Q: The target is a ferroxidase from Tremellomycetes, with this sequence: MFRPTLVRALRAARPLATRPSARAISTLPTLTTRFTAPPRTRAASSTPHGDPQIAEGIEVRSLTDNEYHDLADESMDTLHENLEALCEDFGPPDWEVEYSSGVMTLILPPHGTYVINKQPPNHQIWVSSPFSGPARFSLSPEGIWVHHRRKGVQLGALLDGELKDLVKGGWEGVGLK

The starting minibinder is: QSEEALKALSRGLSSLVMELKQGNLTKEALEEFKKLIEEAKKKVDDDNKGFISFFEKLYEEFAKKL

Computed backbone of the complex, before any changes:
């Protein structure tokens, strides 16, 4: 008795390896690679690796740098996978997403472009949305990326709400809590 | 208000990325984006100053492409 799920996973993984290379060849900007986190030497950032502007009442998990990278990379990989599905299966042919070196660019003509990136000095994920502007998110004790000031505003739900309005339905969202 | 200025910056960034992808990035477009950064600097509070630095770094990267 075969396990069709295992066979499908192997077949899907093999063809997809070449398509990300084609997207990486697109002339999308050095932006994608320049915002990997260099700044371990910034003395002016506060001594904790947190954002001093996080509002009272927003609970944030204390992370080591290694824990931050592990958890943020998992979240960014999940975003990337589901945003690829958005572009490939639900959007017009000129929608695209690229992810490299901690920076994600989601290009959605004619609506605009999202930039989503890791911010290691603050242990955050930052978003520039063409609809709602810039926002930044810290990881809660429950493992949810929460807005640094607005209670009840979460990275996954914010992206889901904005992006689902752009398609006719069927896309399940970015896959974050 | 600073929220409006930051939204304008994100829309400006969105336009620059699309122009770069199309091969149409111009000095005029970069100067428009720089003006949006300078206007936002005048309006943002301490909470949002980190976003200004973020957009300034992006401006510098786009300027290198030109």
């Amino acid at each position: 008795m075969f396990r069709p799920t295992l066979v499908r996973a192997l077949r899907a993984a093999r063809p997809l390896a070449t398509r990300p290379s084609a997207r990486a060849i697109s002339t999308l900007p050095t932006l994608t690679t320049r915002f990997t986190a260099p700044p371990r030497t910034r003395a002016a950032s506060s001594t904790p690796h947190g954002d001093p502007q996080i509002a009272e009442g927003i609970e944030v998990r204390s992370l080591t740098d290694n824990e931050y990278h592990d958890l943020a990379d998992e979240s960014m990989d999940t975003l990337h996978e589901n945003l690829e599905a958005l572009c490939e299966d639900f959007g017009p042919p000129d929608w695209e997403v690229e992810y490299s070196s901690g920076v994600m660019t989601l290009i959605l003509p004619p609506h605009g472009t999202y930039v989503i990136n890791k911010q290691p000095p603050n242990h955050q994920i930052w978003v520039s949305s063409p609809f709602s502007g810039p926002a930044r998110f810290s990881l809660s004790p429950e493992g949810i990326w929460v807005h640094h000031r607005r209670k009840g505003v979460q990275l996954g739900a914010l992206l889901d709400g904005e992006l689902k309005d752009l398609v006719k339905g069927g896309w399940e969202g970015v896959g974050l809590k | 208000q600073s929220e409006e200025a930051l939204k304008a910056l994100s829309r400006g960034l969105s336009s620059l990325v699309m122009e770069l992808k199309q091969g149409n990035l111009t000095k005029e477009a970069l100067e428009e984006f720089k003006k949006l950064i300078e206007e936002a600097k005048k309006k943002v509070d301490d909470d949002n100053k980190g976003f200004i630095s973020f957009f300034e770094k992006l401006y510098e990267e786009f300027a290198k492409k030109l």

A: Every binding outcome here is judged from a predicted structure, so both structures and outcomes are computed rather than measured.

Q: The binder's N24 sits in a loop and has no consistent contact with the target. How does N24->K affect the predicted favourability of binding?

A: It is essentially unaffected, so the starting design remains the baseline. The lysine finds no regular partner either, which probably explains why the added charge matters so little.

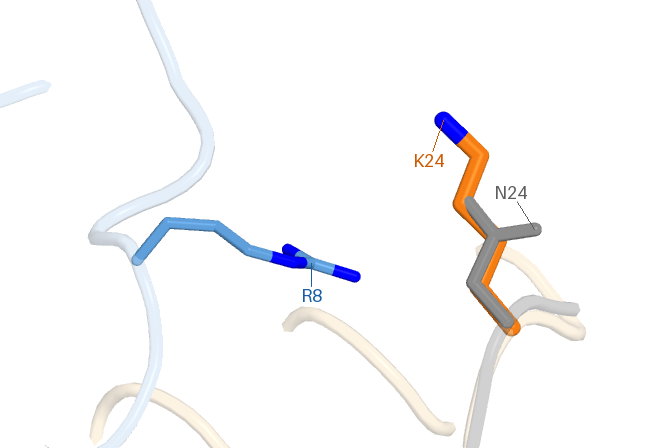
N24->K near target R8, with the old binder laid onto the new pose, the old side chain in gray, the new one in orange and the target residue in blue. In every panel, a dashed line is a polar contact in that particular model; some don't hold up in repeat predictions, and the text doesn't count them.

Q: L13, in the binder's first helix, rests against target V115. Would you expect L13->S to loosen the binder's hold?

A: Yes, the predicted hold is far looser. The serine only grazes target S128, and the binder shifts. A small polar side chain probably cannot replace the hydrophobic contact between leucine and valine.

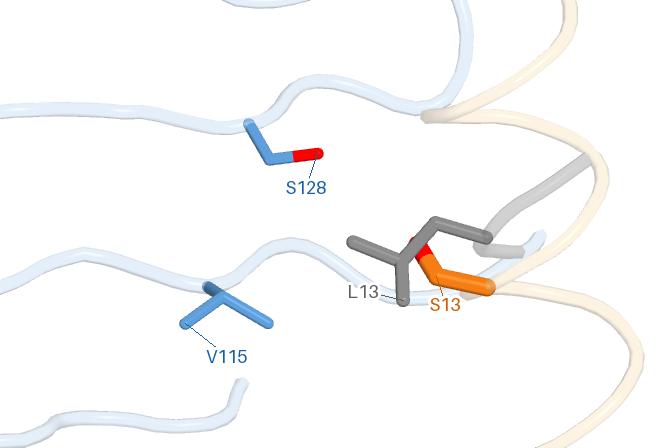
L13->S, shown with target V115 and S128.

Q: In the binder's third helix, F54 lies against target N117 and W126. Can the F54->M variant out-bind the baseline?

A: No, it is predicted to fall far short. Methionine touches target V115 and N117 but leaves W126, and the binder adopts a different pose. This suggests that a flexible chain, though hydrophobic, is a poor substitute for a flat aromatic ring beside the tryptophan.

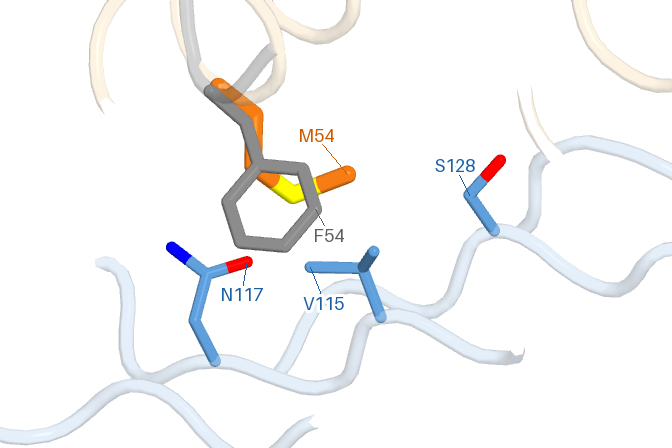
F54->M with target V115, N117 and S128, the old binder superimposed on the new pose.

Q: K7, in the binder's first helix, leans on target S132. What does K7->D do to the thermodynamic favourability of binding?

A: In the prediction it goes down sharply. The binder can no longer be placed reliably, so there are no new contacts to interpret. Aspartate both shortens the side chain and reverses its charge, and either could be responsible.

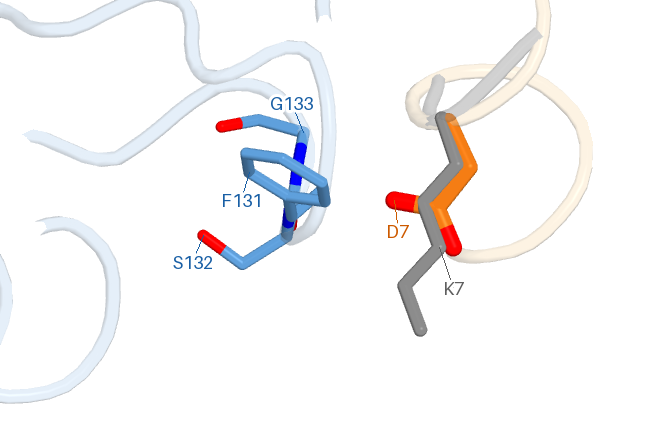
K7->D laid onto the baseline's pose, beside target F131, S132 and G133.

Q: One turn along, the binder's S10 hydrogen-bonds to target S128 and sits against G133. Would S10->Q weaken the grip?

A: Yes, the modelled grip is much weaker, and no dependable pose emerges. Glutamine can form hydrogen bonds too, but it may be too long for a spot where the helix comes so close to the target.

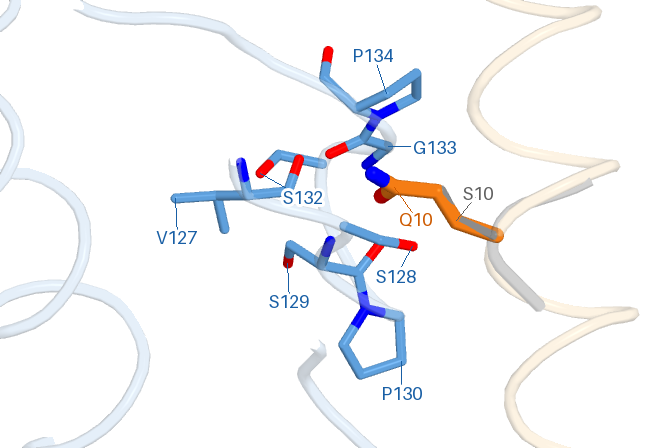
S10->Q placed on the baseline's pose, with target residues including S128, P130 and G133.

Q: Threonine keeps a hydroxyl like the one that serine offers to target S128. Can S10->T beat the baseline?

A: No, its predicted binding is far worse. Threonine lies against target T113 and P130, without the bond to S128. As the binder shifts, its E3 reaches target P134 and its S14 gains a hydrogen bond to target T113, but its L13, V17 and K21 lose their packing against target V115, T113 and I107, respectively. Together with the glutamine result, this suggests the site has little room for anything larger than serine.

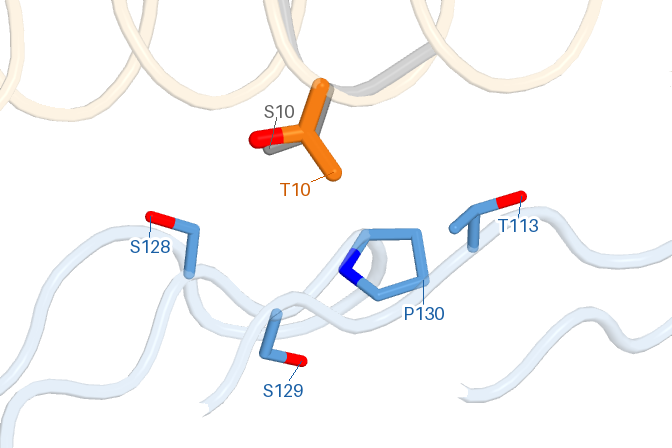
S10->T with target T113, S128, S129 and P130, the old binder overlaid on the new pose.

Q: Back at the binder's K7, which touches target S132, how does K7->S affect the favourability of binding?

A: It is predicted to drop steeply, again with no trustworthy placement of the binder. Serine is neutral, so a negative charge cannot explain both losses at this position. What is missing may be lysine's length or its positive charge.

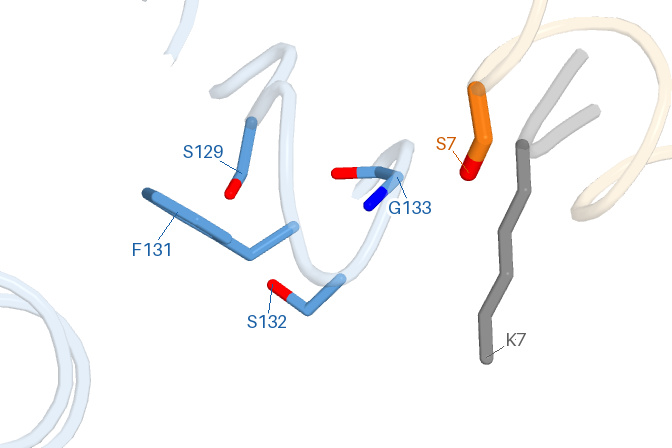
K7->S, shown with target S129, F131, S132 and G133.

Q: N48, in the binder's third helix, makes no lasting contact with the target. Would you expect N48->L to loosen the hold?

A: Yes, the computed hold loosens greatly. Leucine reaches target P134, and the binder shifts so that its K7 meets target G133. Meanwhile its S10, L13 and S14 stop packing against target G133, V115 and T113, respectively. The new hydrophobic contact seems to come at the expense of the first helix's fit.

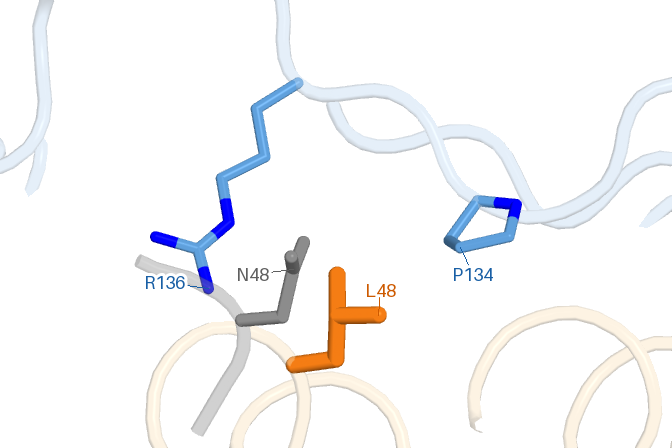
N48->L, shown with target P134 and R136.

Q: K7->M puts a long, uncharged side chain where the binder's lysine meets target S132. Can this variant out-bind the baseline?

A: No, the prediction is roughly a tie, and the starting design is still the baseline. Methionine keeps the contact with target S132 and adds F131, while in the shifted pose the binder's S14 gains a backbone hydrogen bond to target T113. Since aspartate and serine both fare badly, this position probably needs reach and packing more than positive charge.

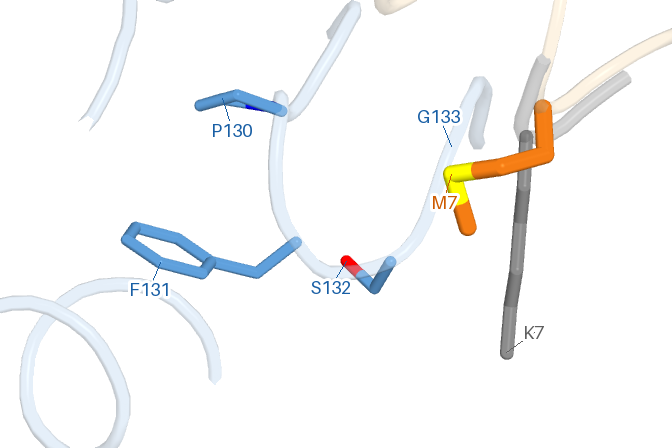
K7->M, shown with target P130, F131, S132 and G133.

Q: E19, in the binder's first helix, has no regular partner on the target. How is the favourability of binding affected by E19->M?

A: It goes up in the prediction, and this variant becomes the baseline, so M19 is carried forward. The pose shifts, but methionine has no regular partner either, and the contacts do not explain the gain.

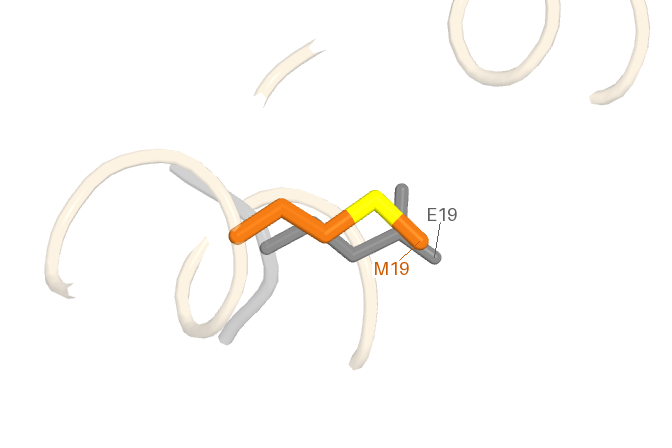
E19->M, with no target residue near enough to be drawn.

Q: L6, early in the binder's first helix, rests on target P134. Would L6->F loosen the new baseline's hold?

A: Yes, it is predicted to loosen a great deal. Phenylalanine still touches target P134, but the binder moves. Its E3 meets target S132, and its S10 trades target G133 for P130 and a hydrogen bond to the T113 backbone. The binder's R11 and L13 lose target P130 and V115, respectively. The bulkier ring probably pushes the helix out of its seat.

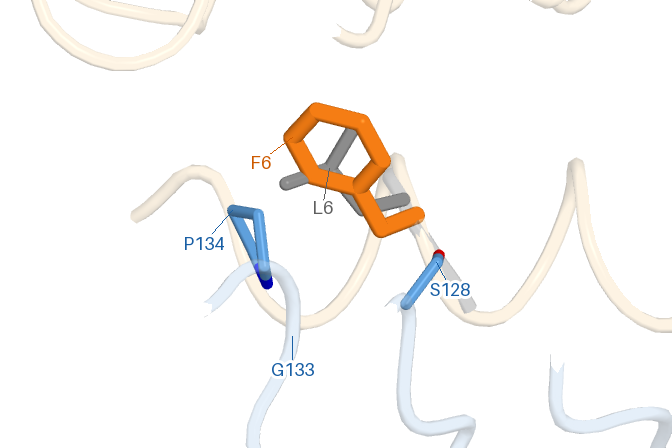
L6->F with target S128, G133 and P134, the old binder laid onto the new pose.

Q: In this baseline, the binder's F54 lies against target W126. Can F54->M come out ahead now that M19 is present?

A: No, its modelled binding again falls far short. Methionine once more settles on target V115 and N117 instead of W126. In the shifted pose, the binder's K7 touches target G133 and hydrogen-bonds to the F131 backbone, and its L13 moves from target V115 to T113. Its S10 and R11 lose their packing against target G133 and P130. A large loss in both backgrounds strengthens the case for an aromatic ring here.

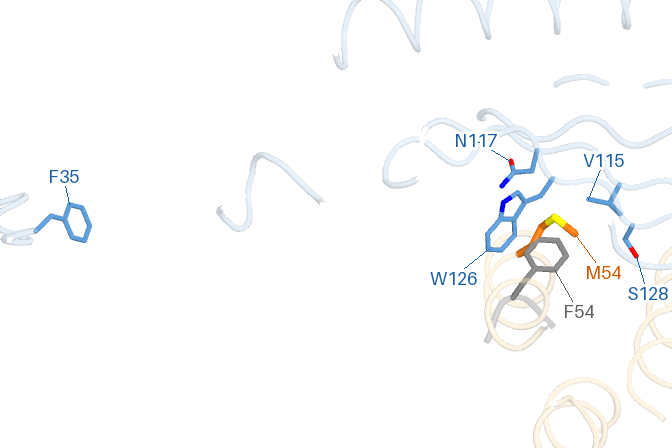
F54->M, shown with target F35, V115, N117, W126 and S128.

Q: The binder's L13 still sits against target V115. What happens to the favourability of binding with L13->K?

A: It is computed to fall sharply, and the binder's placement becomes uncertain. Lysine is long enough to reach, but burying its charge against valine would probably be costly. As with serine, the result points to a need for a hydrophobic side chain.

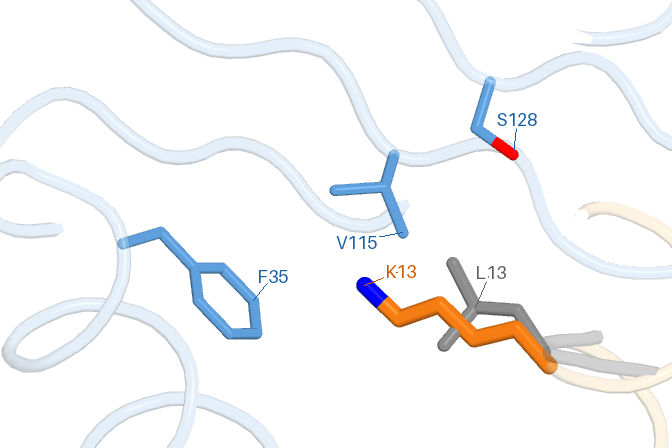
L13->K laid onto the baseline's pose, with target F35, V115 and S128.

Q: S53, in the binder's third helix, has no persistent contact with the target. Would you expect S53->G to loosen the hold?

A: No, the predicted hold is about the same, and the baseline keeps its serine. Glycine does not engage the target either, although the pose shifts and the binder's R11 loses target P130. Glycine often destabilizes helices, but no clear cost shows here, perhaps because the edit removes no interface side chain.

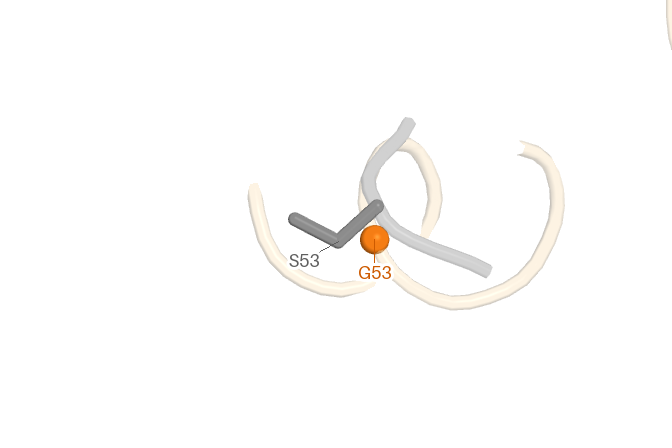
S53->G, with no target residue close enough to show.

Q: V17, in the binder's first helix, nestles against target I107 and T113. Can the V17->L variant out-bind the baseline?

A: No, they are predicted to be about level, so valine stays. Leucine touches target T113 but not I107. With the accompanying shift, the binder's M18 takes over from its S14 against target G112, and its L13 loses target V115. The site seems to accommodate a slightly larger hydrophobic residue without benefiting from it.

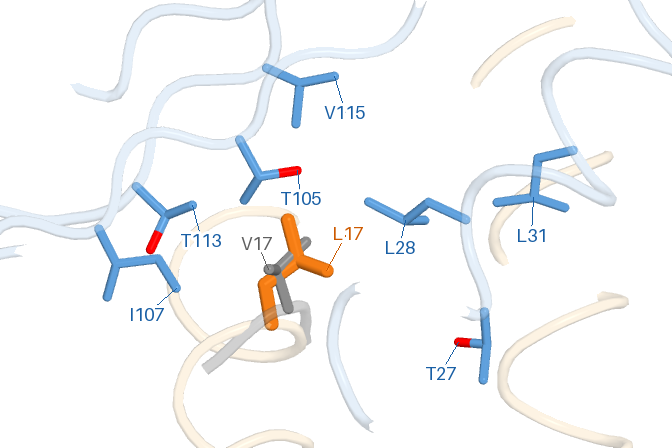
V17->L among target residues including T105, I107, T113 and V115.

Q: G50, in the binder's third helix, only brushes target W126. How does G50->V affect the thermodynamic favourability of binding?

A: It is predicted to go up, and this variant becomes the baseline. Valine fits against target W126 and R136. The pose shifts, with the binder's S14 losing target G112 and its V17 losing target I107. Valine probably fills space that glycine leaves empty beside the tryptophan ring and the arginine side chain, outweighing those losses.

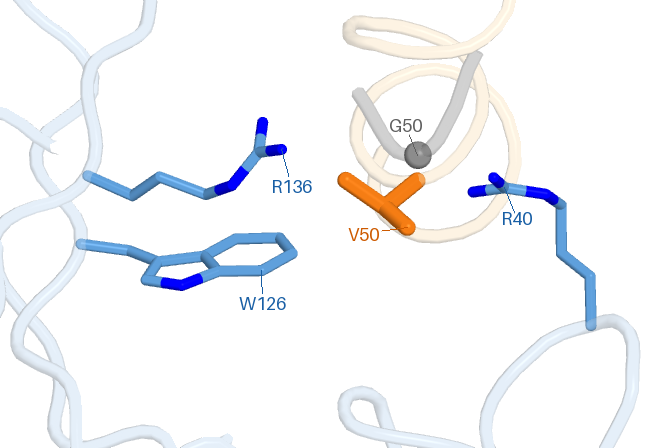
G50->V, shown with target R40, W126 and R136.

Q: Which design is best overall?

A: The one carrying E19->M + G50->V. It is predicted to bind far better than the starting design, and its interface is modelled with confidence. Its sequence is: QSEEALKALSRGLSSLVMMLKQGNLTKEALEEFKKLIEEAKKKVDDDNKVFISFFEKLYEEFAKKL

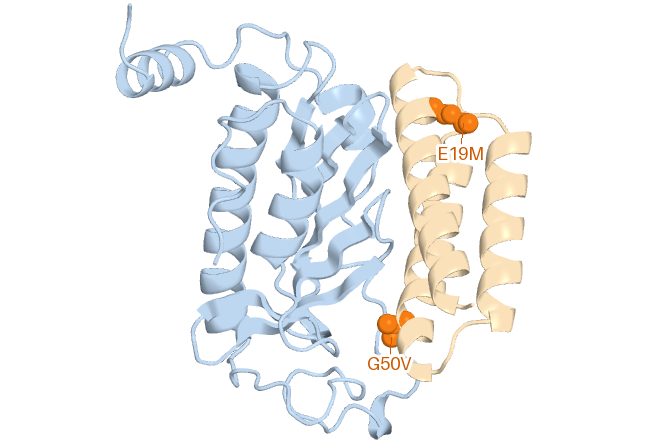
The whole final complex, with the target in pale blue, the binder in pale orange and the side chains from E19->M + G50->V as orange spheres.

Q: What does this target want from a binder?

A: The predictions favor a closely fitted first helix. That means leucine at binder position 6 against target P134, a long side chain such as lysine or methionine at 7 against target S132, and serine at 10 to hydrogen-bond with target S128. Further along, they favor a hydrophobic residue at 13 against target V115, and accept valine or leucine at 17 against target T113. Methionine is preferred to glutamate at 19, for no evident reason.

On the binder's third helix, they favor hydrophobic packing around target W126, with valine at 50 and an aromatic ring at 54. The binder's F51 also lies against that tryptophan, and both it and F55 touch target P134. In the final model, binder F54, K57 and L58 also meet target F35. Salt bridges join binder D47 to target R136 and R149, and binder K21 to target E96. No variant tests those charged pairs, or binder positions 51, 55, 57 and 58, so their importance is inferred from contacts alone.

The predictions argue against short side chains at binder position 7, extra bulk at 6 or 10, polar or charged residues at 13, leucine at 48 and methionine at 54. They favor filling the space beside target W126 while keeping the first helix seated along the target stretch from S128 to P134.